# Shaping a nanobody against a Tox-MPTase4 domain

The surface this nanobody covers at the outset is a stretch of β-strand, the loops around it and the edge of a helix, offering aromatic side chains, scattered charges and exposed backbone. It belongs to a Tox-MPTase4 domain-containing protein from Actinomycetes. All structures and binding outcomes here are computed, not measured.

Target: MDAAGYFHAWHANAARRGVAPDVVAEIVRRHAVTPASFQVLGRMAEIRDPDGKSFFLLPRGTSGGDARAAALCTYILNAGTGYGTKRVWRTDFPPTPYCAAEVTRIMRRQTANRWSYRRDVRFVDRNGGRLVATPNGILMGLGGNWIQRQFCRRAGTTWGDIFMVNMGTVADPAERLRRIVESGHAWYVDAAGRAVESGLDLDRVLHHEERHCRQWAARGYAGMLADYGRELVREYAFGAINRLEEDAGLADGGYKASIPW

Starting nanobody: QVQLQESGGGLVQAGGSLRLSCAASGTIRRIYIMGWYRQAPGKEREFVAAIELNGYTNYADSVKGRFTISRDNAKNTVYLQMNSLKPEDTAVYYCAVSTYYSGLFFSFAYWGQGTQVTVSS

This is the structural model for those sequences.
């Protein structure tokens, strides 16, 4: 699909999701969104989740600038993240409104976390990993060599605007990302090394991880490392609840049992 | 630092029932996934069932409808109710848990010693 096609699809998505036309108009006006704004998505493979939301697989060699643009465009295009819409399990937070102010917030977060696009998009690609742009305006990545696995050693970790998942050694990270998106769920690796679909909704996990992106943006690189280290000590040495995870949503992240709606 | 103790195995006639238990003890971090695996003589270890902290369950096709997994989070204990047992269910049953947390994906970190289940014809 070309840039004009995605601009049209944006308006169709907004209508389908009940976003008022004046909200779309305000995004156009405040952020100068035109058909050309979506050009970066035309070079990317579109992957649909079960709710018809679009994720975009970044080709190898995608620049940090194009990755940043793709993440923002994917948020705009989808006219919603799906968070809190299924009403099966209670979410930790109310749904975030889809609006021009939220686009502004995402752009500010991207600026505060610009090191993530400049450094880590290339790092993931050079180490054999792959990335998708998500409806939450962040990147989700998977795969890589032993260096990247040490980076995500304990589990998946968010660095700036990139949520890296750890499924151990994966022969085809792009295909694994496609299967995760198409399932609409989180996945884990069982004790026999098998990839298993979790019952935890991907929308809830992505909301949780975007809140970690906000934590990076608010604290800066060094500040976030210091706070993360402090929380690990509190948790490991004293059994305390990790306050960074609590702020991101314990149930949404799978750290706490879900409560029925 | 986590110890797993399985119990409830034994000999049962085909069509019978058994209930397996696995209690986790030691230096306990949060347990996110608890599961059961089995290994018959001369075969590879296979997945049986798993239950997530949030209550979601997964079952191997071969046991779906006959086995029920449950957990008591206060006791850090997982149960496997096995009904309508068949000779093909004969195996050593292993408990496995994951105590790591951080996003989408977990690896099981700890295994039990196993309990023998034998289903006679």
């Amino acid at each position: 699909m070309d840039a004009a096609g995605y601009f049209h699809a944006w308006h169709a998505n907004a209508a389908r999701r009940g976003v008022a036309p004046d909200v779309v108009a305000e995004i156009v006006r405040r952020h100068a969104v035109t058909p050309a704004s979506f050009q970066v998505l035309g070079r990317m493979a579109e992957i649909r989740d079960p709710d018809g939301k679009s994720f975009f697989l970044l080709p190898r060699g995608t620049s940090g600038g194009d990755a940043r643009a793709a993440a923002l465009c994917t948020y705009i295009l989808n006219a919603g993240t799906g968070y809190g819409t299924k009403r099966v399990w209670r979410t930790d937070f109310p749904p975030t409104p889809y609006c021009a102010a939220e686009v502004t917030r995402i752009m500010r977060r991207q600026t505060a976390n610009r090191w993530s696009y400049r450094r880590d998009v290339r790092f993931v690609d050079r180490n054999g990993g792959r990335l998708v742009a998500t409806p939450n305006g962040i990147l989700m990545g998977l795969g890589g060599n032993w260096i990247q696995r040490q980076f995500c050693r304990r589990a998946g970790t968010t660095w700036g605007d990139i949520f890296m998942v750890n499924m151990g050694t994966v022969a085809d990270p792009a295909e694994r990302l496609r299967r995760i998106v198409e399932s609409g769920h989180a996945w884990y690796v069982d004790a026999a090394g098998r990839a298993v679909e979790s019952g935890l909704d991907l929308d809830r996990v992505l909301h949780h991880e975007e809140r970690h992106c906000r934590q990076w943006a608010a604290r800066g690189y060094a500040g976030m490392l210091a706070d993360y280290g402090r929380e690990l000590v509190r948790e490991y040495a004293f059994g305390a609840i990790n306050r960074l995870e609590e702020d991101a949503g314990l149930a949404d992240g799978g750290y706490k049992a879900s409560i029925p709606w | 630092q986590v110890q797993l103790q399985e119990s409830g195995g034994g000999l049962v006639q085909a069509g019978g029932s058994l209930r397996l238990s696995c209690a986790a003890s030691g230096t306990i971090r949060r347990i996110y996934i608890m599961g059961w695996y089995r290994q018959a003589p001369g075969k590879e270890r296979e997945f049986v069932a798993a239950i997530e902290l949030n209550g979601y369950t997964n079952y191997a096709d071969s046991v779906k409808g006959r086995f029920t997994i449950s957990r008591d989070n206060a006791k850090n204990t997982v149960y496997l109710q096995m009904n309508s047992l068949k000779p093909e269910d004969t195996a050593v049953y292993y408990c496995a848990v994951s105590t790591y947390y951080s996003g989408l994906f977990f690896s099981f970190a700890y295994w039990g010693q196993g309990t023998q289940v034998t289903v006679s014809s």

Numbering is sequential along each chain, not an antibody scheme, and mutations are always in the binder. Initially, CDR3 lies along target Trp187 to Ala191, framework Tyr37 hydrogen-bonds to target Asp190, and CDR1 and CDR2 meet the loops around target Tyr255 and Ser198.

## Variant 1

We score Gly103→Phe + Ala109→Tyr, and the verdict is a predicted gain. In CDR3, position 103 trades a backbone hydrogen bond to target Tyr255 for packing against target Phe163 and Val205. Position 109, previously without a steady partner, now hydrogen-bonds to the backbone of target Val189 and rests on Asp190 and Ala191. The pose shifts, and either ring could help by burying more surface. This becomes the running best.

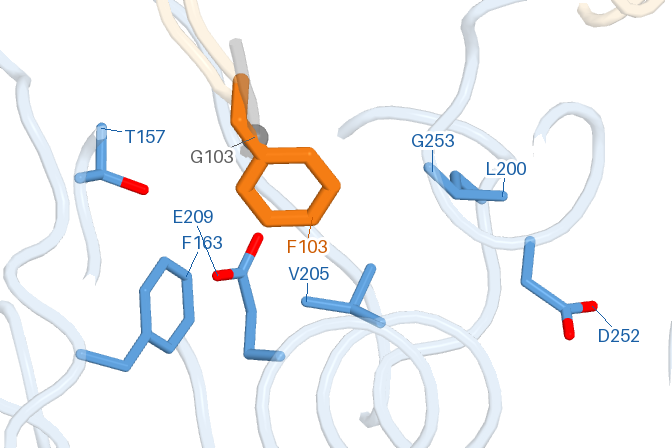
Gly103→Phe near target Phe163 and Val205, with the old side chain gray, the new one orange and target residues blue. Each close-up shows one of several predicted models, with close polar atoms joined by dashes; the discussion ignores those that don't recur across predictions.

## Variant 2

Predicted affinity following Tyr100→Ala + Tyr101→Arg + Leu104→His + Phe106→Ile turns out much lower. No reliable pose emerges. Tyr100 only grazed the target, but Tyr101 lay against target Gly254, Leu104 against Val165 and Trp187, and Phe106 against Tyr188. Making CDR3 less aromatic and more polar plausibly undermines that packing, so the running best stands.

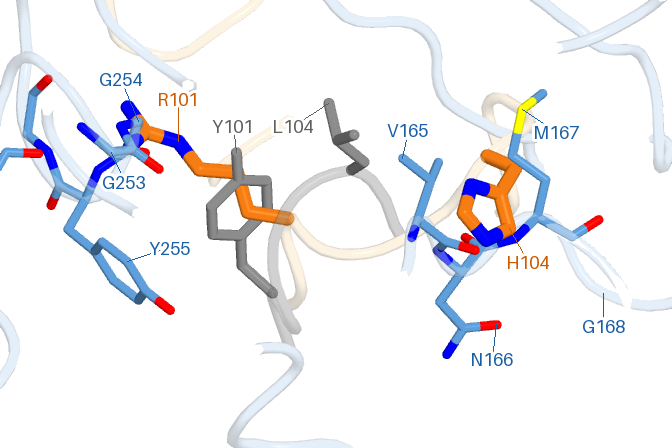
Leu104→His and Tyr101→Arg, overlaid on the earlier pose, near target Val165, Gly254 and Tyr255.

## Variant 3

For Ile28→Val + Leu104→Trp, the predicted outcome is a gain of affinity. CDR1 position 28 gives up only a glancing contact with target Gly239. Position 104 moves from target Val165 and Trp187 to Phe163 and Val205, a hydrophobic patch that should suit an indole, while binder Tyr109 adds packing on target Val189. Both mutations carry forward.

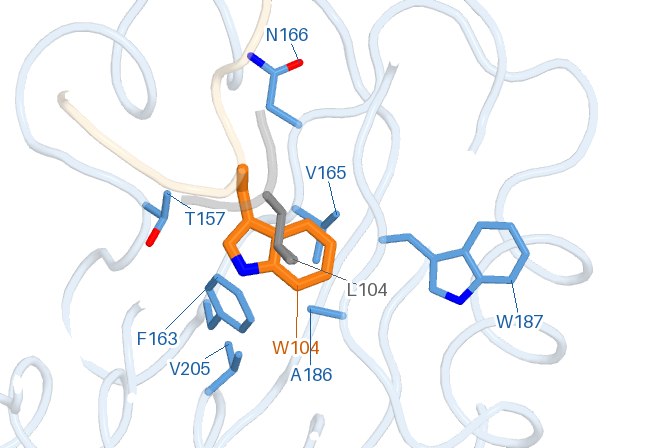
Leu104→Trp among target Phe163, Val165, Trp187 and Val205.

## Variant 4

The verdict on Arg30→Leu + Glu52→Thr is a large predicted loss. Arg30, in CDR1, hydrogen-bonded to the backbone of target Tyr255, and Glu52, in CDR2, to target Ser198 and the Gly199 backbone. Leucine's side chain cannot donate such a bond, and threonine is probably too short to replace glutamate. The complex cannot be placed with confidence, and neither mutation is kept.

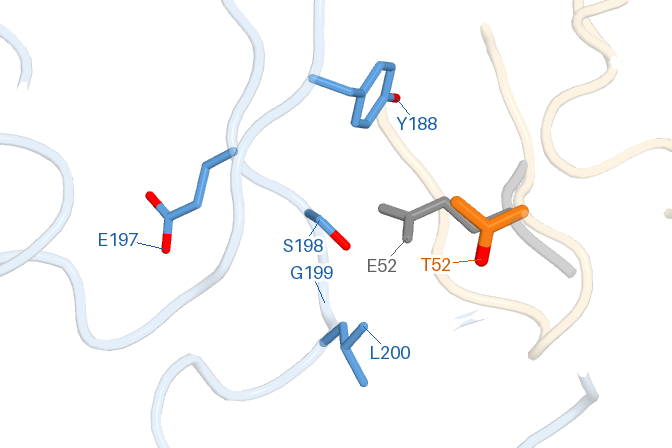
Glu52→Thr, overlaid on the earlier pose, beside target Tyr188, Ser198 and Gly199.

## Variant 5

Modelled affinity after Ala50→Phe + Glu52→Thr + Tyr101→Ile + Phe103→Asn falls sharply, with no dependable pose. Ala50 only brushed target Tyr188, and Tyr101 had no steady partner. Losing Glu52's hydrogen bonds is a likelier cause, as is putting a polar amide where Phe103 now lies against target Ala186 and Trp187. The running best is unchanged.

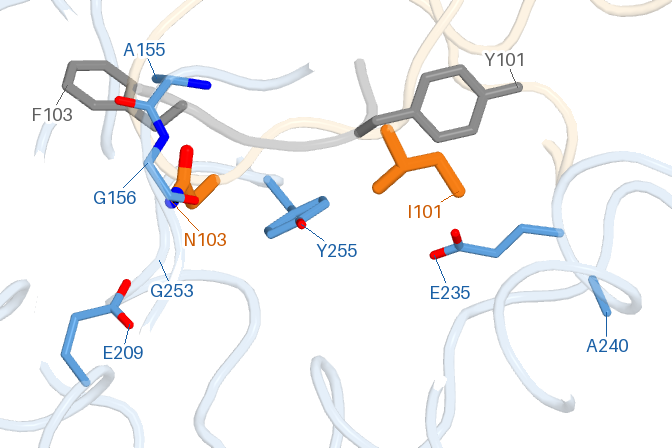
Phe103→Asn and Tyr101→Ile, with target Glu209, Glu235 and Tyr255.

## Variant 6

With Asn58→Asp + Tyr101→Arg, the prediction is a large loss of affinity. The pose is unresolved, and the old contacts explain little: Asn58 merely skimmed target Tyr188, Val196 and Glu197, and Tyr101 held nothing steadily. An aspartate near target Glu197 might be repelled, but that is conjecture. Both mutations are dropped.

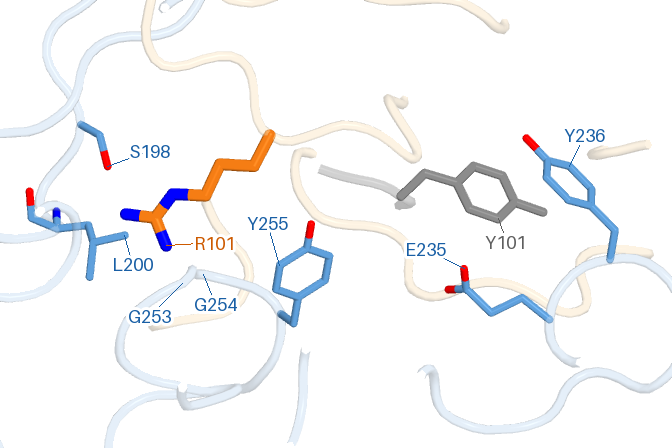
Tyr101→Arg, overlaid on the earlier pose, near target Glu235, Tyr236 and Tyr255.

## Variant 7

Scoring Glu52→Thr + Asn54→Trp + Asn58→Tyr + Trp104→Leu returns a heavy predicted loss. Large rings replace CDR2 asparagines that hardly touched the target, while Glu52's bonding carboxylate and Trp104's cover over target Phe163 and Val205 are removed. No convincing pose remains, and the variant is discarded. Threonine 52 recurs in these losses, though never alone.

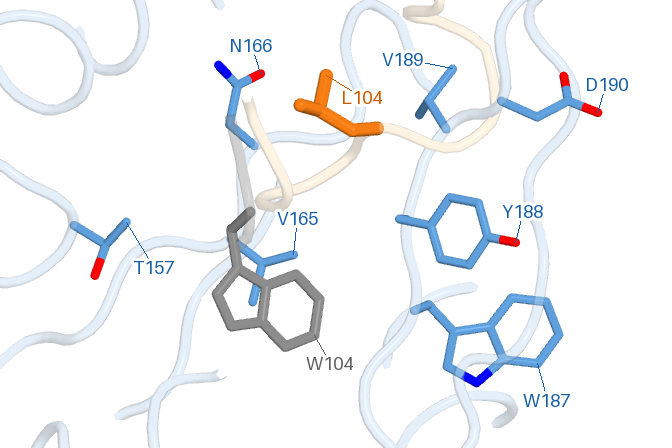
Trp104→Leu, overlaid on the earlier pose, near target Val165 and Trp187.

## Variant 8

Computed affinity following Tyr32→Phe + Tyr100→Thr + Ser102→Gly + Ser107→Met comes out higher. Position 32 stays on target Gly254, while the CDR3 positions all acquire partners: Thr100 packs against target Tyr255, Met107 against Arg154, and the Gly102 backbone hydrogen-bonds to Glu235 and Tyr255. Glycine may let the loop approach more closely, though no mutation is isolated.

The pose shifts. Binder Arg30 exchanges its backbone bond for a salt bridge with target Glu235, Asn54 bonds to target Ser258, and Tyr37 leaves target Ala191. Binder Phe103 now sits among target Thr157, His212, Met224, Tyr228 and Glu245. This is the new running best.

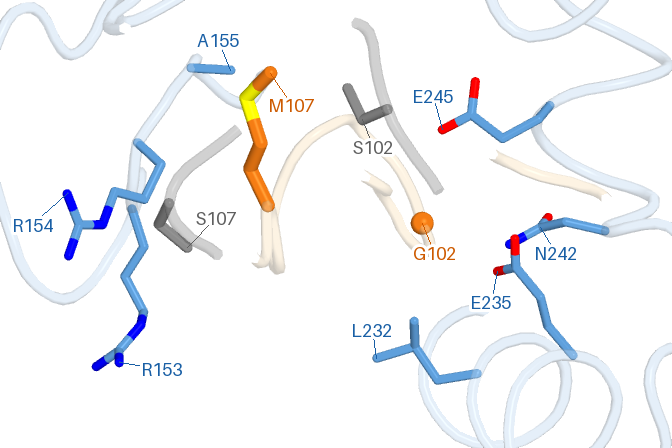
Ser102→Gly and Ser107→Met, with the old binder overlaid on the new pose, near target Arg154, Glu235 and Glu245.

## Variant 9

For Arg29→Gln + Arg30→Met + Asn54→Tyr + Phe103→Ala, predicted affinity drops steeply. Position 29 loses its bond to the backbone of target Gly239, position 30 its salt bridge, and position 103 its whole pocket. In the shifted pose Tyr54 hydrogen-bonds to target Ser198 and the Leu200 backbone, apparently too little compensation. The running best holds.

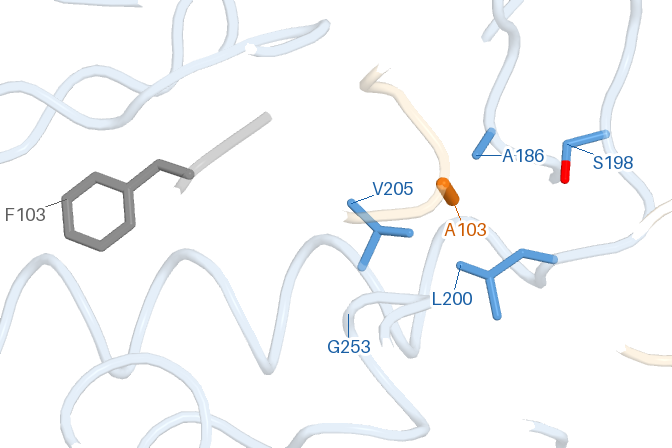
Phe103→Ala, with the old binder overlaid on the new pose, near target Ala186, Leu200 and Val205.

## Variant 10

The verdict for Gly102→Ser + Tyr109→Asp is a large predicted loss, without a trustworthy pose. Serine was tolerated earlier but may crowd the newer arrangement, where the Gly102 backbone meets target Glu235 and Tyr255. Aspartate removes a ring from target Arg154, Asp190 and Ala191, and could repel Asp190. Neither is retained.

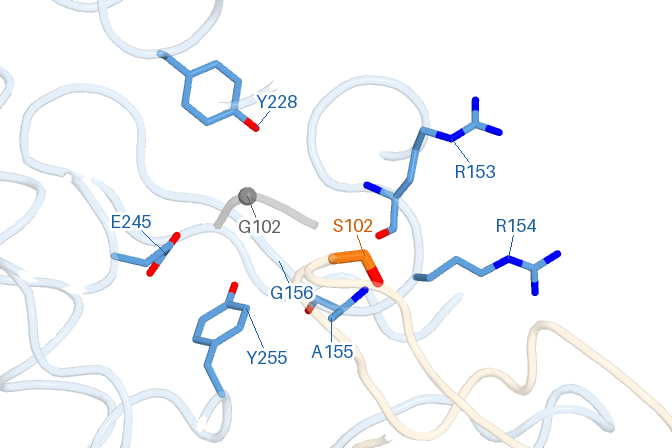
Gly102→Ser, overlaid on the earlier pose, near target Ala155, Glu245 and Tyr255.

## Variant 11

Predicted affinity after Phe32→Tyr + Phe103→Gly + Met107→Gln + Tyr109→Asp is far lower. The new complex is too uncertain to read, but glycine has nothing to fill Phe103's pocket, and Met107 and Tyr109, which both lay against target Arg154, become more polar. Tyr32 seems less suspect, since earlier running bests carried it. The variant is set aside.

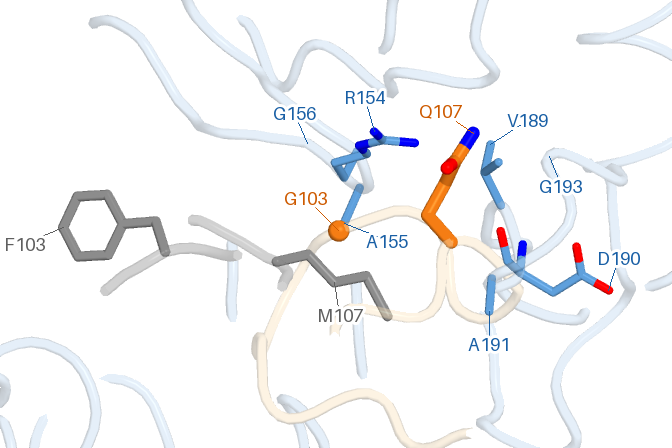
Phe103→Gly and Met107→Gln, overlaid on the earlier pose, with target Arg154, Ala155 and Asp190.

## Variant 12

For Ile33→Phe + Ala96→Thr, the model predicts a loss of affinity. Phe33 keeps target Tyr188 and reaches Asp190, Thr96 settles against target Ala191, and binder Phe32 also meets Tyr188. However, binder Tyr37 stops packing on target Asp190, so the added bulk may displace a better contact. The running best stays.

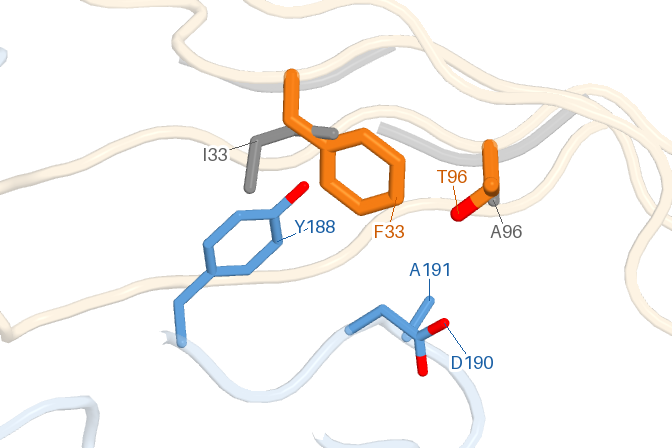
Ile33→Phe and Ala96→Thr against target Tyr188, Asp190 and Ala191.

## Variant 13

Phe32→Trp + Tyr56→His + Ala96→Asp + Tyr101→His scores as a predicted loss. Trp32 swings from target Gly254 to Tyr188 and Ser198, and Asp96 only grazes target Ala191. The smaller histidines cover less, position 56 losing target Ser198 and position 101 losing target Glu235. Binder Tyr37, Thr100 and Phe103 also shed packing, suggesting a generally looser fit. Nothing carries forward.

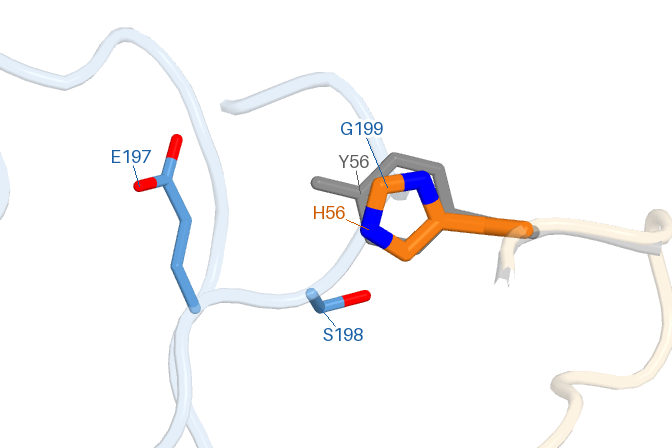
Tyr56→His beside target Glu197, Ser198 and Gly199.

## Variant 14

Modelled affinity following Ile33→Arg + Ala96→Lys + Phe103→Tyr + Met107→Phe proves much lower, and no credible pose appears. Long cations replace nonpolar residues beside target Tyr188 and Ala191, a hydroxyl is added to Phe103's ring in its pocket, and a rigid ring replaces methionine against target Arg154. Any of these could disturb the fit, and none is kept.

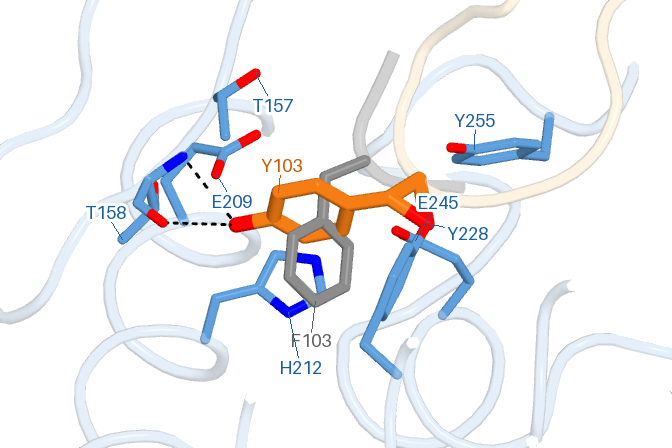
Phe103→Tyr among target Thr157, His212, Tyr228 and Glu245.

## Variant 15

With Arg30→Lys + Tyr56→Pro, the predicted outcome is a large loss. Lysine keeps the charge but not the salt bridge to target Glu235, perhaps for want of arginine's reach and geometry. Proline abandons target Ser198 and Gly199. As the pose shifts, binder Tyr37 and Gly102 lose their bonds to target Asp190 and Glu235. The running best remains.

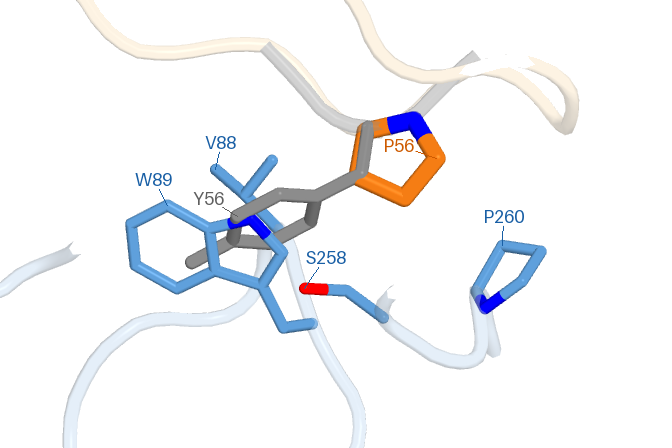
Tyr56→Pro, with the old binder overlaid on the new pose, near target Trp89 and Ser258.

## Variant 16

We score Gly102→Lys + Phe105→Tyr, and the verdict is a severe predicted loss. Lys102 forfeits glycine's backbone bonds and only brushes target Tyr255, while position 105 moves from target Tyr228 to Gly254. The shifted pose also breaks the links from binder Arg30 to target Glu235 and binder Tyr37 to target Asp190. There may be no room for a side chain at 102, and the pair is rejected.

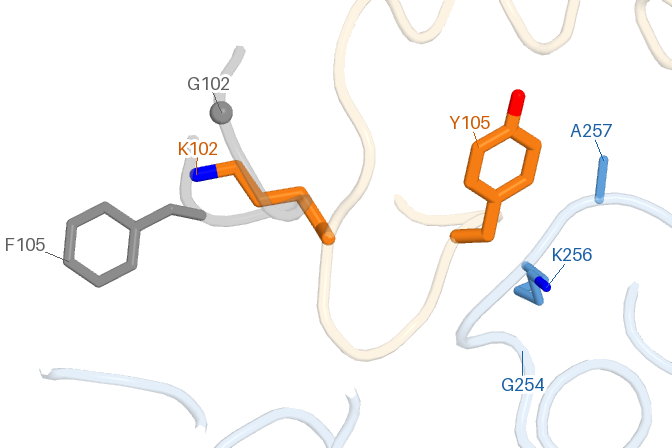
Phe105→Tyr and Gly102→Lys, with the old binder overlaid on the new pose, near target Gly254, Lys256 and Ala257.

## Variant 17

Predicted affinity following Phe32→Tyr + Gly102→Lys + Phe103→Tyr + Phe105→Val turns out far lower. The nanobody docks differently, with Tyr32 on target Lys256, Lys102 and Tyr103 just skimming target Arg154 and Gly254, and Val105 without a steady partner. The CDR3 tip has apparently lost its anchorage, and the running best stands.

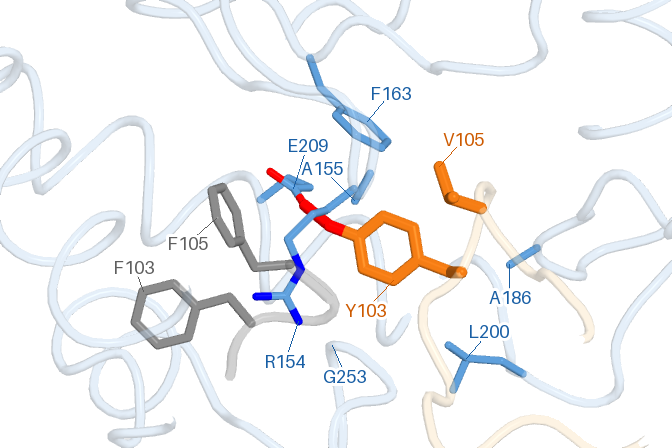
Phe103→Tyr and Phe105→Val, with the old binder overlaid on the new pose, near target Arg154, Phe163 and Gly253.

## What this target wants from a binder

The best design is variant 8, which includes the mutations of variants 1 and 3. Its modelled interface is confident, and it is predicted to bind far better than the starting nanobody.

Final nanobody: QVQLQESGGGLVQAGGSLRLSCAASGTVRRIFIMGWYRQAPGKEREFVAAIELNGYTNYADSVKGRFTISRDNAKNTVYLQMNSLKPEDTAVYYCAVSTTYGFWFFMFYYWGQGTQVTVSS

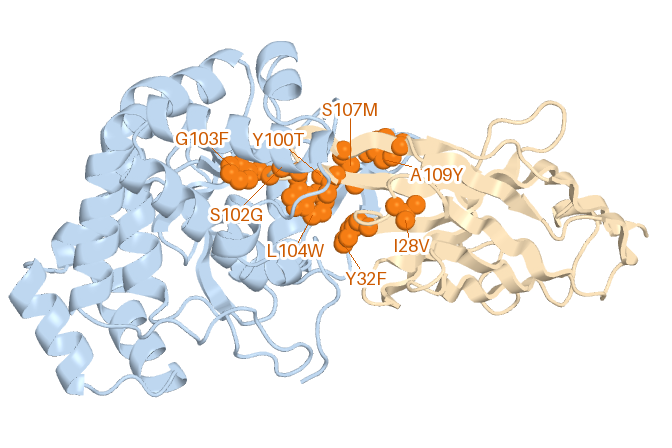
The final complex, with the target pale blue, the binder pale orange and side chains that differ from the start as orange spheres.

Because mutations always came in groups, individual preferences are inferences. In CDR3, the predictions favor glycine at 102 for close backbone bonding, phenylalanine at 103 in the pocket by target His212, Met224 and Tyr228, and another at 105 against Tyr228. They favor Met107 along target Arg154, and Tyr109 for both packing and bonding to the backbone of target Val189. Trp104 arrived with a predicted gain but has no steady contact in the final pose.

Around that loop, the models prefer long polar side chains: Arg29 at the backbone of target Gly239, Arg30 at Glu235, and Glu52 at Ser198 and Gly199. Binder Tyr37 holds target Asp190, while binder Tyr56 and Tyr101 supply flat packing surfaces. The predictions argue against shrinking Phe103 or making it polar, adding a side chain at 102 in this pose, placing an acid at 109, shortening Glu52, replacing Arg30, or adding bulk or charge at 33 and 96.